# Fitting a Minibinder to a Helical Surface of UDP-Glucose 4-Epimerase

A surface that mixes nonpolar and charged side chains poses a double problem: a binder must cover the hydrocarbon while leaving polar groups either water or a partner. Here that surface belongs to UDP-glucose 4-epimerase from *Eubacterium*, and the binder has 92 residues. All structures and effects on binding are computed predictions, not measurements.

Target sequence: MIPIILEVAAGEREAVQVFGNDYPTKDGTGVRDFIHVVDLVDAHILGLDKLFRNESAIYNLGNGQGFTVMEMIEAARKVTGHPVSAIITDRRPGDIAISIASSEKAKQELGWEPKYQEVEKIIETAWKFKQSRHEKED

Starting binder: HRLTRRQLIFIARAYLKSARRFAASGGEEEPEDFLASFSRRADRIKDPGAREFARQMHREMARQIAGFSAEELVEFILDMMEVLMEAIANAQ

The predicted pose of the binder on its target:
Amino acid sequence: MIPIILEVAAGEREAVQVFGNDYPTKDGTGVRDFIHVVDLVDAHILGLDKLFRNESAIYNLGNGQGFTVMEMIEAARKVTGHPVSAIITDRRPGDIAISIASSEKAKQELGWEPKYQEVEKIIETAWKFKQSRHEKED
Amino acid sequence: HRLTRRQLIFIARAYLKSARRFAASGGEEEPEDFLASFSRRADRIKDPGAREFARQMHREMARQIAGFSAEELVEFILDMMEVLMEAIANAQ
């Protein structure tokens, strides 16, 4: 989702498709969960420390709060300063209104505390990676 | 000459700490900065087998990520993270 939105912001894609706008959500678009890359790596480090103590478990990772597709598009417009064209299309079969991973087990058992829960920050970091270039020809 | 689960955990810990440092930089680190961070952490691994494998891993990564953009590097880093976690899950 975020990579596609940022491709549109960079002019590499014409528009993002929004699959449904009549869900019973804040703005009619679906709600999805996202994790900042630093928070994702932190969860893996904490899980690894648990495995080192010969304790293992399965954890679901999620921000615990969701964002609508349109909220993400709006955040991308704000962060990048570029238009992000959206095309509303029909719901896909099997799509659900709200898809949020419960991370309560990870928070309780690992002490995982996500630090970057704001959608603008998640998008800002992804945009920085997309915009960064490392010169290799010199 | 397969790595044990504990050896993989030592390697993965060194890797994930360098991955975290790169991720927190928001793409401002160069591939060389990530590699230097991992090399330094690999040298501190006390288990000789894990340390030697991590040094080999550093050399292989140095070859593979030469010329990567920040976007390509973050994708590589996250893919390798999952490879390491999968290897740990499957190890004895």
């Amino acid at each position: 989702m975020i990579p596609i939105i940022l491709e549109v912001a960079a002019g590499e894609r014409e528009a993002v498709q929004v699959f449904g706008n009549d869900y019973p959500t804040k703005d009619g678009t679906g709600v999805r969960d996202f994790i900042h890359v630093v928070d994702l790596v932190d969860a893996h480090i904490l899980g690894l420390d648990k495995l080192f103590r010969n304790e293992s478990a399965i954890y679901n990772l999620g921000n615990g709060q969701g964002f609508t597709v349109m909220e993400m598009i709006e955040a991308a417009r704000k962060v990048t300063g570029h238009p992000v064209s959206a095309i509303i299309t029909d719901r896909r079969p099997g799509d659900i209104a709200i898809s949020i991973a419960s991370s309560e087990k990870a928070k309780q058992e690992l002490g995982w505390e996500p630090k970057y829960q704001e959608v603008e920050k998640i998008i800002e970091t992804a945009w920085k990676f997309k915009q960064s270039r490392h010169e290799k020809e010199d | 000459h397969r790595l044990t689960r504990r050896q993989l955990i030592f390697i993965a810990r060194a890797y994930l700490k360098s991955a975290r440092r790169f991720a927190a930089s928001g793409g401002e680190e160069e591939p060389e900065d990530f590699l230097a961070s991992f090399s330094r952490r690999a040298d501190r691994i006390k288990d000789p087998g894990a340390r030697e494998f991590a040094r080999q891993m550093h050399r292989e990564m140095a070859r593979q990520i030469a010329g990567f953009s920040a976007e390509e590097l973050v994708e590589f880093i996250l893919d390798m993270m999952e490879v390491l976690m999968e290897a740990i899950a499957n190890a004895q």

Binder helices 1 and 4 lie against the target helix spanning Val37 to Phe52. The binder also reaches a second patch, around target Phe129 and His134. Each candidate is made from, and compared with, the current lead, initially the starting binder. Replacements carry forward only when a candidate becomes the lead.

## The face of helix 1

The first candidate, A12N with R13M and A19G, seems neutral for predicted binding. Binder Asn12 keeps alanine's contact with target Leu48, and Gly19 gives up only a glancing touch. Binder Met13 trades a salt bridge to target Asp49 for packing against Ile45 and Leu48, which may compensate.

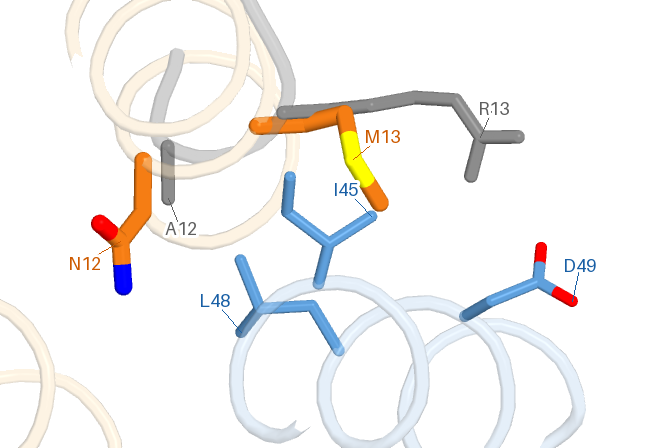
R13M and A12N beside target Ile45, Leu48 and Asp49, with old side chains gray, new ones orange and target residues blue. Here and below, any dashes link polar atoms that lie close in one sampled model; the text counts only contacts that most of the models share.

With A23L and A24E, the binder is expected to bind more strongly. Binder Leu23 keeps alanine's contact with target Val37 and also reaches Phe129, spanning both patches. Binder Glu24 rests against target Val38, which alanine only grazed, and hydrogen-bonds to Tyr116. Either longer side chain could account for the gain, and both carry forward in the new lead.

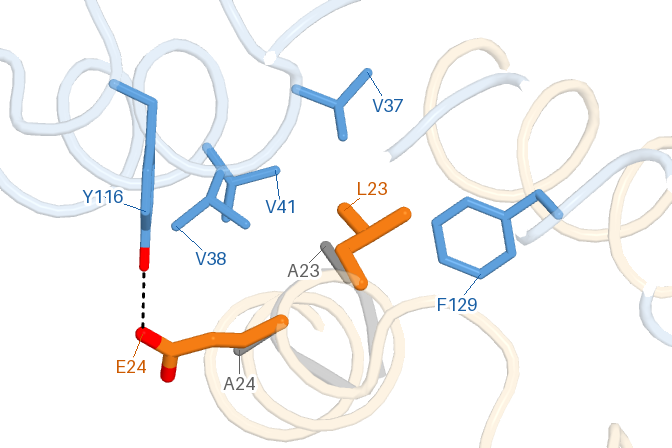
A23L and A24E with target Val37, Val38, Tyr116 and Phe129.

In the prediction, I9Y, A12M and F22W together appear neutral. Binder Tyr9 retains target Phe52, adding contact with Leu48 and a hydrogen bond to Asp49. Binder Met12 and Trp22 keep their predecessors' target partners, Leu48 and Phe129. Extra contacts evidently need not improve a design.

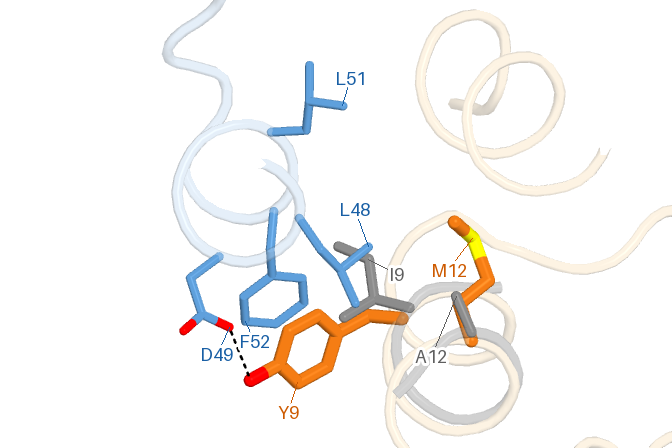
I9Y and A12M with target Leu48, Asp49, Leu51 and Phe52.

## Helix 4 and the patch around target Phe129

Relative to the current lead, A70E, E71S and L78N lower predicted affinity. Binder Glu70 gains packing on target Phe129 and Arg133, but Ser71 loses the salt bridge to target Lys130, and Asn78 puts an amide beside nonpolar target Val37 and Leu40. Binder Leu23 and Val74 also leave target Phe129, so several causes are plausible.

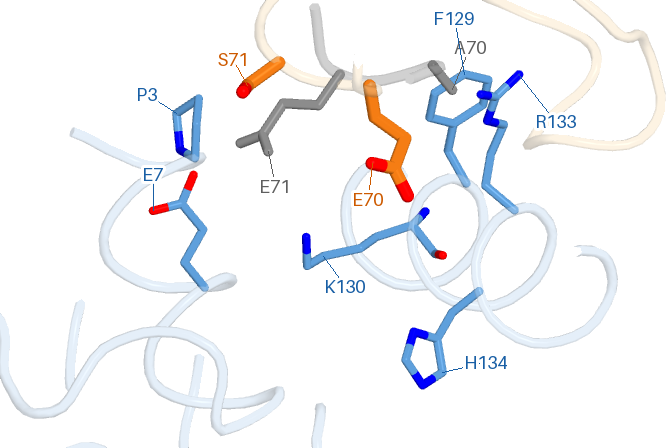
A70E and E71S near target Phe129, Lys130 and Arg133, with the old binder laid onto the new pose.

After G26A, E29L and A70D, the binder shows a gain in computed affinity. Where alanine made only light contact, binder Asp70 settles against target Phe129, Ser132 and His134, hydrogen-bonding to the last two. Binder Glu71 gains a backbone hydrogen bond to target Phe129. Because binder Ala26 and Leu29 merely brush the target, the short carboxylate is the likeliest contributor, although it is not tested alone. This candidate becomes the current lead.

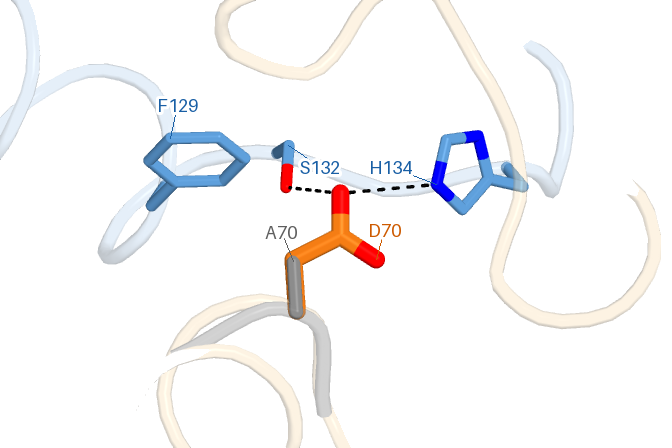
A70D with target Phe129, Ser132 and His134.

## Along helices 1 and 2

For F10L with F22W, the predicted consequence for binding is no clear difference. Binder Leu10 largely loses phenylalanine's contact with target Phe52, while binder Arg6 gains a hydrogen bond to that residue's backbone, perhaps offsetting the loss. Binder Trp22 again covers target Phe129.

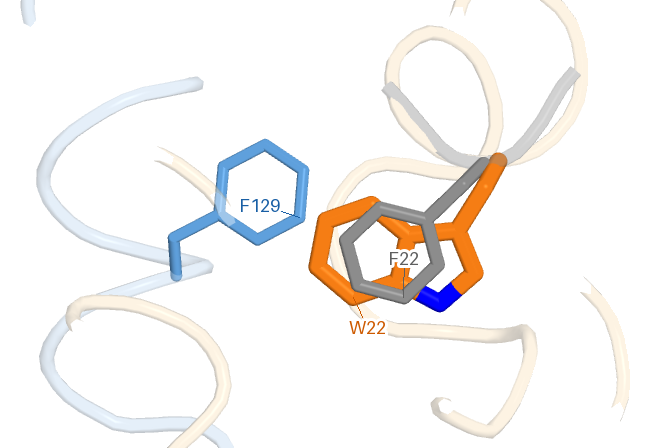
F22W beside target Phe129.

The combination R6F, R13I and L16Q seems to hurt predicted binding severely. Binder Phe6 keeps arginine's contact with target Phe52, and Ile13 exchanges the salt bridge for target Leu48, a kind of trade tolerated earlier. Binder Leu16 lay against target Val41, His44, Ile45 and Leu48, of which glutamine retains only Ile45. A polar amide in this largely nonpolar site is the leading suspect.

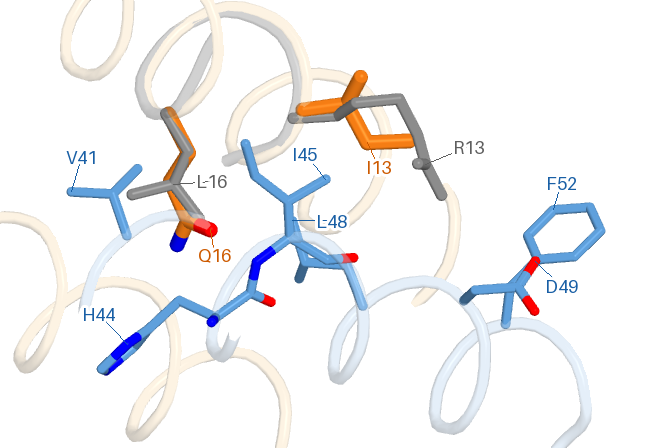
L16Q and R13I with target Val41, His44, Ile45, Leu48 and Asp49.

Given K17L, F22W and L73S, the binder is expected to bind about as strongly as the current lead. Binder position 17 only skims target Ile45 with either side chain, and position 73 stays off the target. Tryptophan at binder position 22 again meets the same partner as phenylalanine.

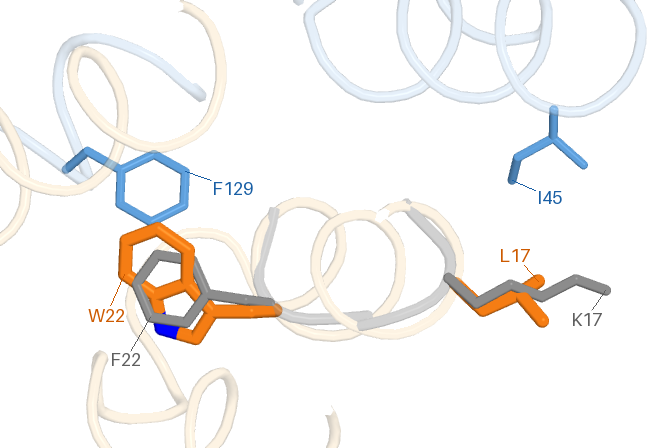
F22W and K17L with target Ile45 and Phe129.

As modelled, K17L with R44E appears neutral. Binder Leu17 remains marginal, and neither arginine nor glutamate at binder position 44 holds a target contact, which probably explains why reversing the charge matters so little.

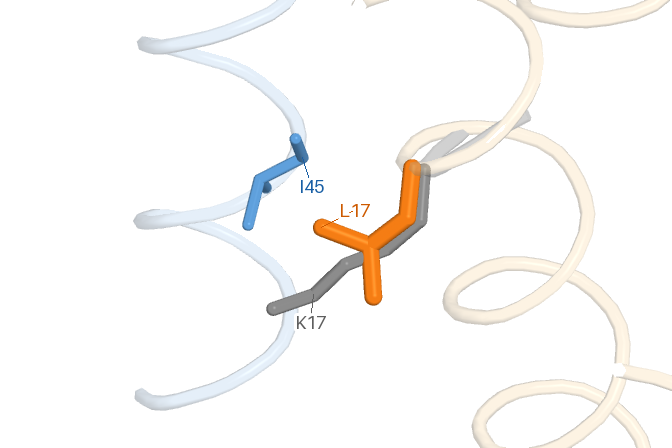
K17L beside target Ile45.

Against the current lead, S18A, P31I and L73S keep predicted affinity near baseline. Binder positions 18 and 73 have no lasting target contact before or after, and Ile31 gives up only proline's faint touch on target His134.

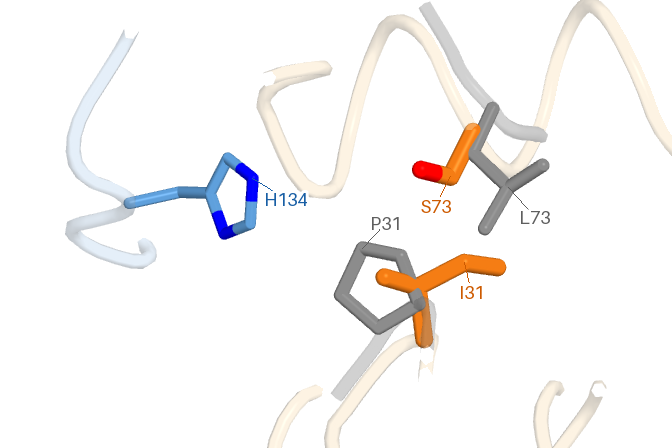
P31I and L73S, shown with target His134.

## Helices 1 and 4 together

After I9M and E71L, the binder shows a loss in predicted affinity. Binder Met9 adds target Leu48 to its contacts, but binder Ala12 and Leu16 lose that residue. Binder Leu71 still lies against target Lys130, without the salt bridge or the backbone hydrogen bond to Phe129. Either region could be responsible.

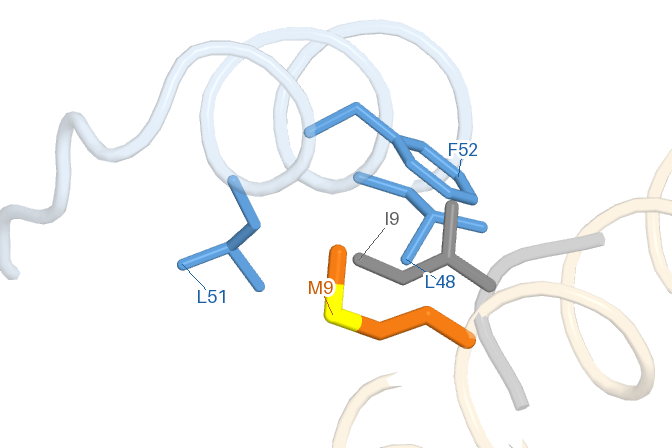
I9M with target Leu48, Leu51 and Phe52.

For G27D, E71I and M85F, the computed consequence is weaker binding. Binder Asp27 gains a salt bridge to target Lys128, and Phe85 adds target Leu51 to methionine's contacts. However, binder Ile71 loses both polar links of glutamate, Phe22 leaves target Phe129, and Asp70 loses its hydrogen bond to target His134. Disturbing this patch may outweigh the additions.

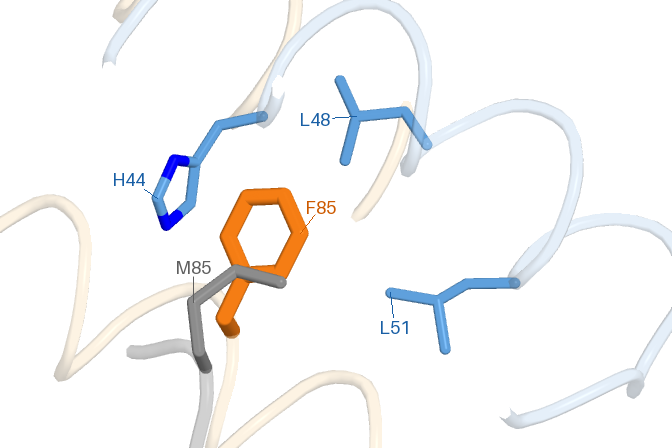
M85F with target His44, Leu48 and Leu51.

The set R13Y, L16M and E71K seems neutral for predicted binding. Binder Tyr13 replaces the salt bridge to target Asp49 with hydrogen bonds and packs against Leu48, while binder Met16 preserves most of leucine's contacts. Binder Lys71 touches target Lys130 but loses glutamate's polar links. Those links are therefore dispensable here, possibly because the other replacements compensate.

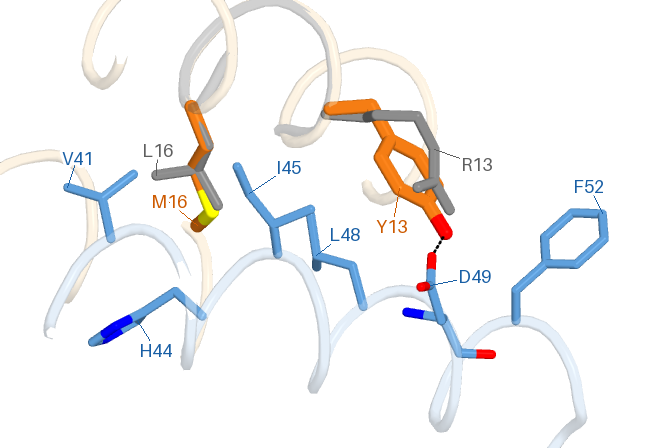
L16M and R13Y with target His44, Ile45, Leu48 and Asp49.

With L23E, P31I and D70H, the binder is expected to bind less strongly. Binder Glu23 brings a charge against target Val37 and no longer reaches Phe129. Binder His70 keeps target Phe129 but loses the hydrogen bonds to Ser132 and His134. Since P31I was tolerated earlier, the other two replacements are the likelier causes.

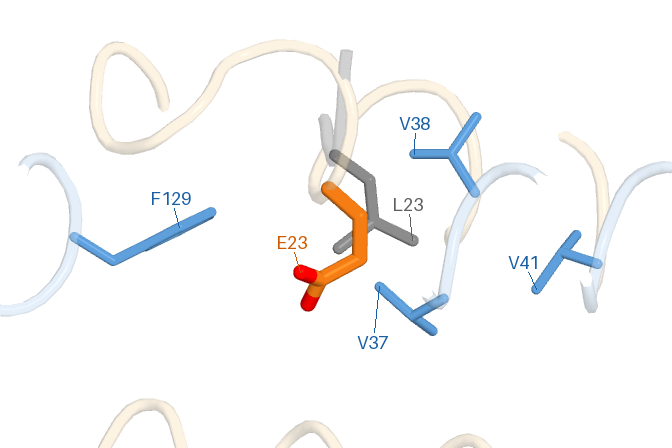
L23E with target Val37, Val38, Val41 and Phe129.

In the prediction, E24Y with L78K appears to compromise binding. Binder Tyr24 stays against target Val38 but lacks the hydrogen bond to Tyr116. Binder Lys78 presses on target Val37 and Leu40, which leucine only grazed. Bringing a charge against these nonpolar residues may cost more than the closer packing returns.

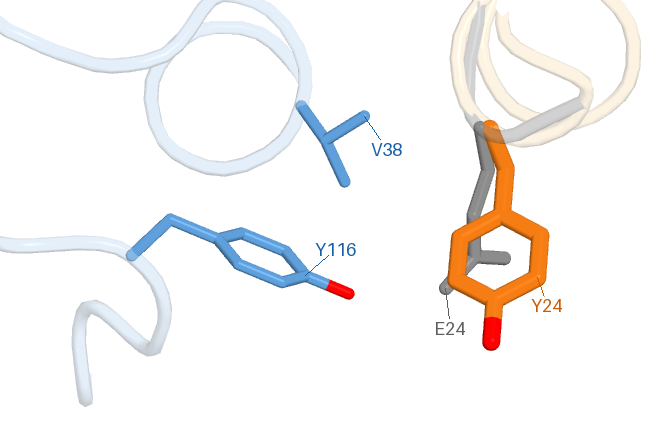
E24Y with target Val38 and Tyr116.

Compared with the current lead, I9R and E24M leave predicted affinity about level. Binder Arg9 loses isoleucine's firm contact with target Leu51 and Phe52. Binder Met24 keeps target Val38 without bonding to Tyr116. That bond thus seems optional, which shifts suspicion in the preceding candidate toward binder Lys78 or the bulk of Tyr24.

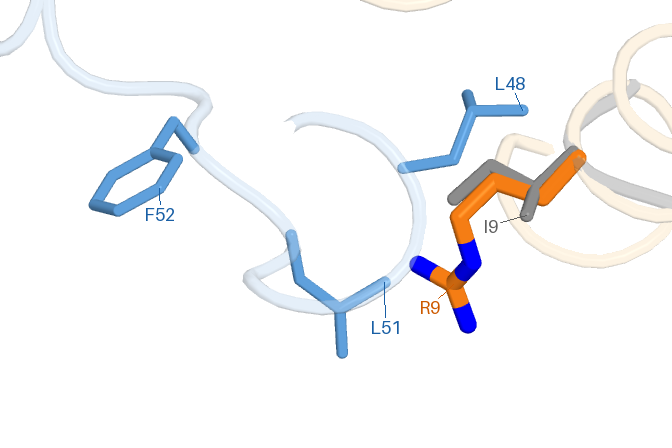
I9R with target Leu48, Leu51 and Phe52.

After L23K, L78Y and M81F, the binder shows a large loss in predicted affinity. The complex cannot be placed reliably, so no new contacts explain the result. In the current lead, binder Leu23 touches target Val37 and Phe129, while binder Met81 covers target Leu40, Val41 and His44. Added charge and aromatic bulk may fit this surface poorly.

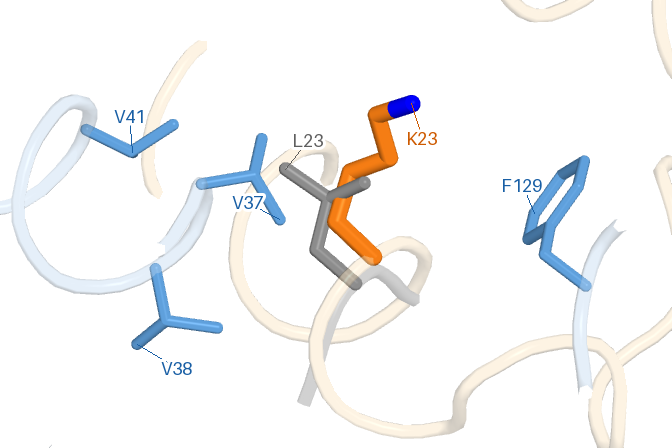
L23K with target Val37, Val38, Val41 and Phe129.

## The whole interface

The best design carries A23L, A24E, G26A, E29L and A70D. It is predicted to bind better than the starting binder, with a confidently modelled interface.

Final binder: HRLTRRQLIFIARAYLKSARRFLESAGELEPEDFLASFSRRADRIKDPGAREFARQMHREMARQIAGFSDEELVEFILDMMEVLMEAIANAQ

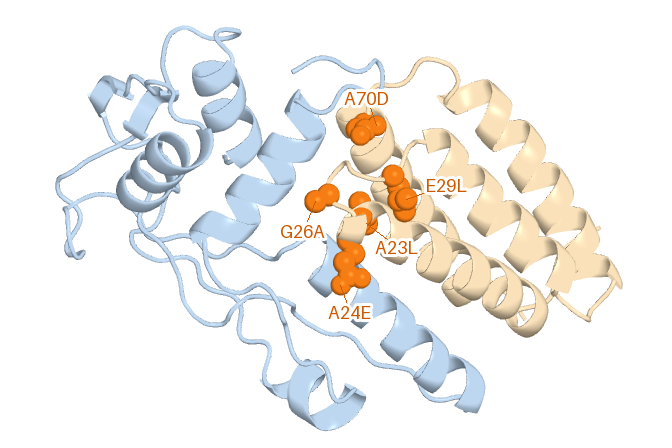
The final complex, with the target pale blue, the binder pale orange and side chains that differ from the start as orange spheres.

The predictions favor a nonpolar center: leucine, or perhaps methionine, at binder position 16 against the target helix, and leucine at 23 between target Val37 and Phe129. Binder position 22 accepts phenylalanine or tryptophan. Binder Val74, Met81 and Met85 extend the packing, while Arg20 and Glu82, never varied, pair with target Asp42 and His44.

At the polar edge, the predictions favor aspartate at binder position 70, facing target Ser132 and His134. Glutamate at 71, facing target Lys130, is the safest choice, although lysine is tolerated in one combination. Binder positions 9, 12 and 13 are more permissive, and 24 accepts glutamate or methionine against target Val38.

The replacements to avoid in the binder are glutamine at 16, a charge at 23, glutamate or histidine at 70, serine, leucine or isoleucine at 71, and polar or charged groups at 78. Each appears only alongside other replacements, so these cautions remain inferences.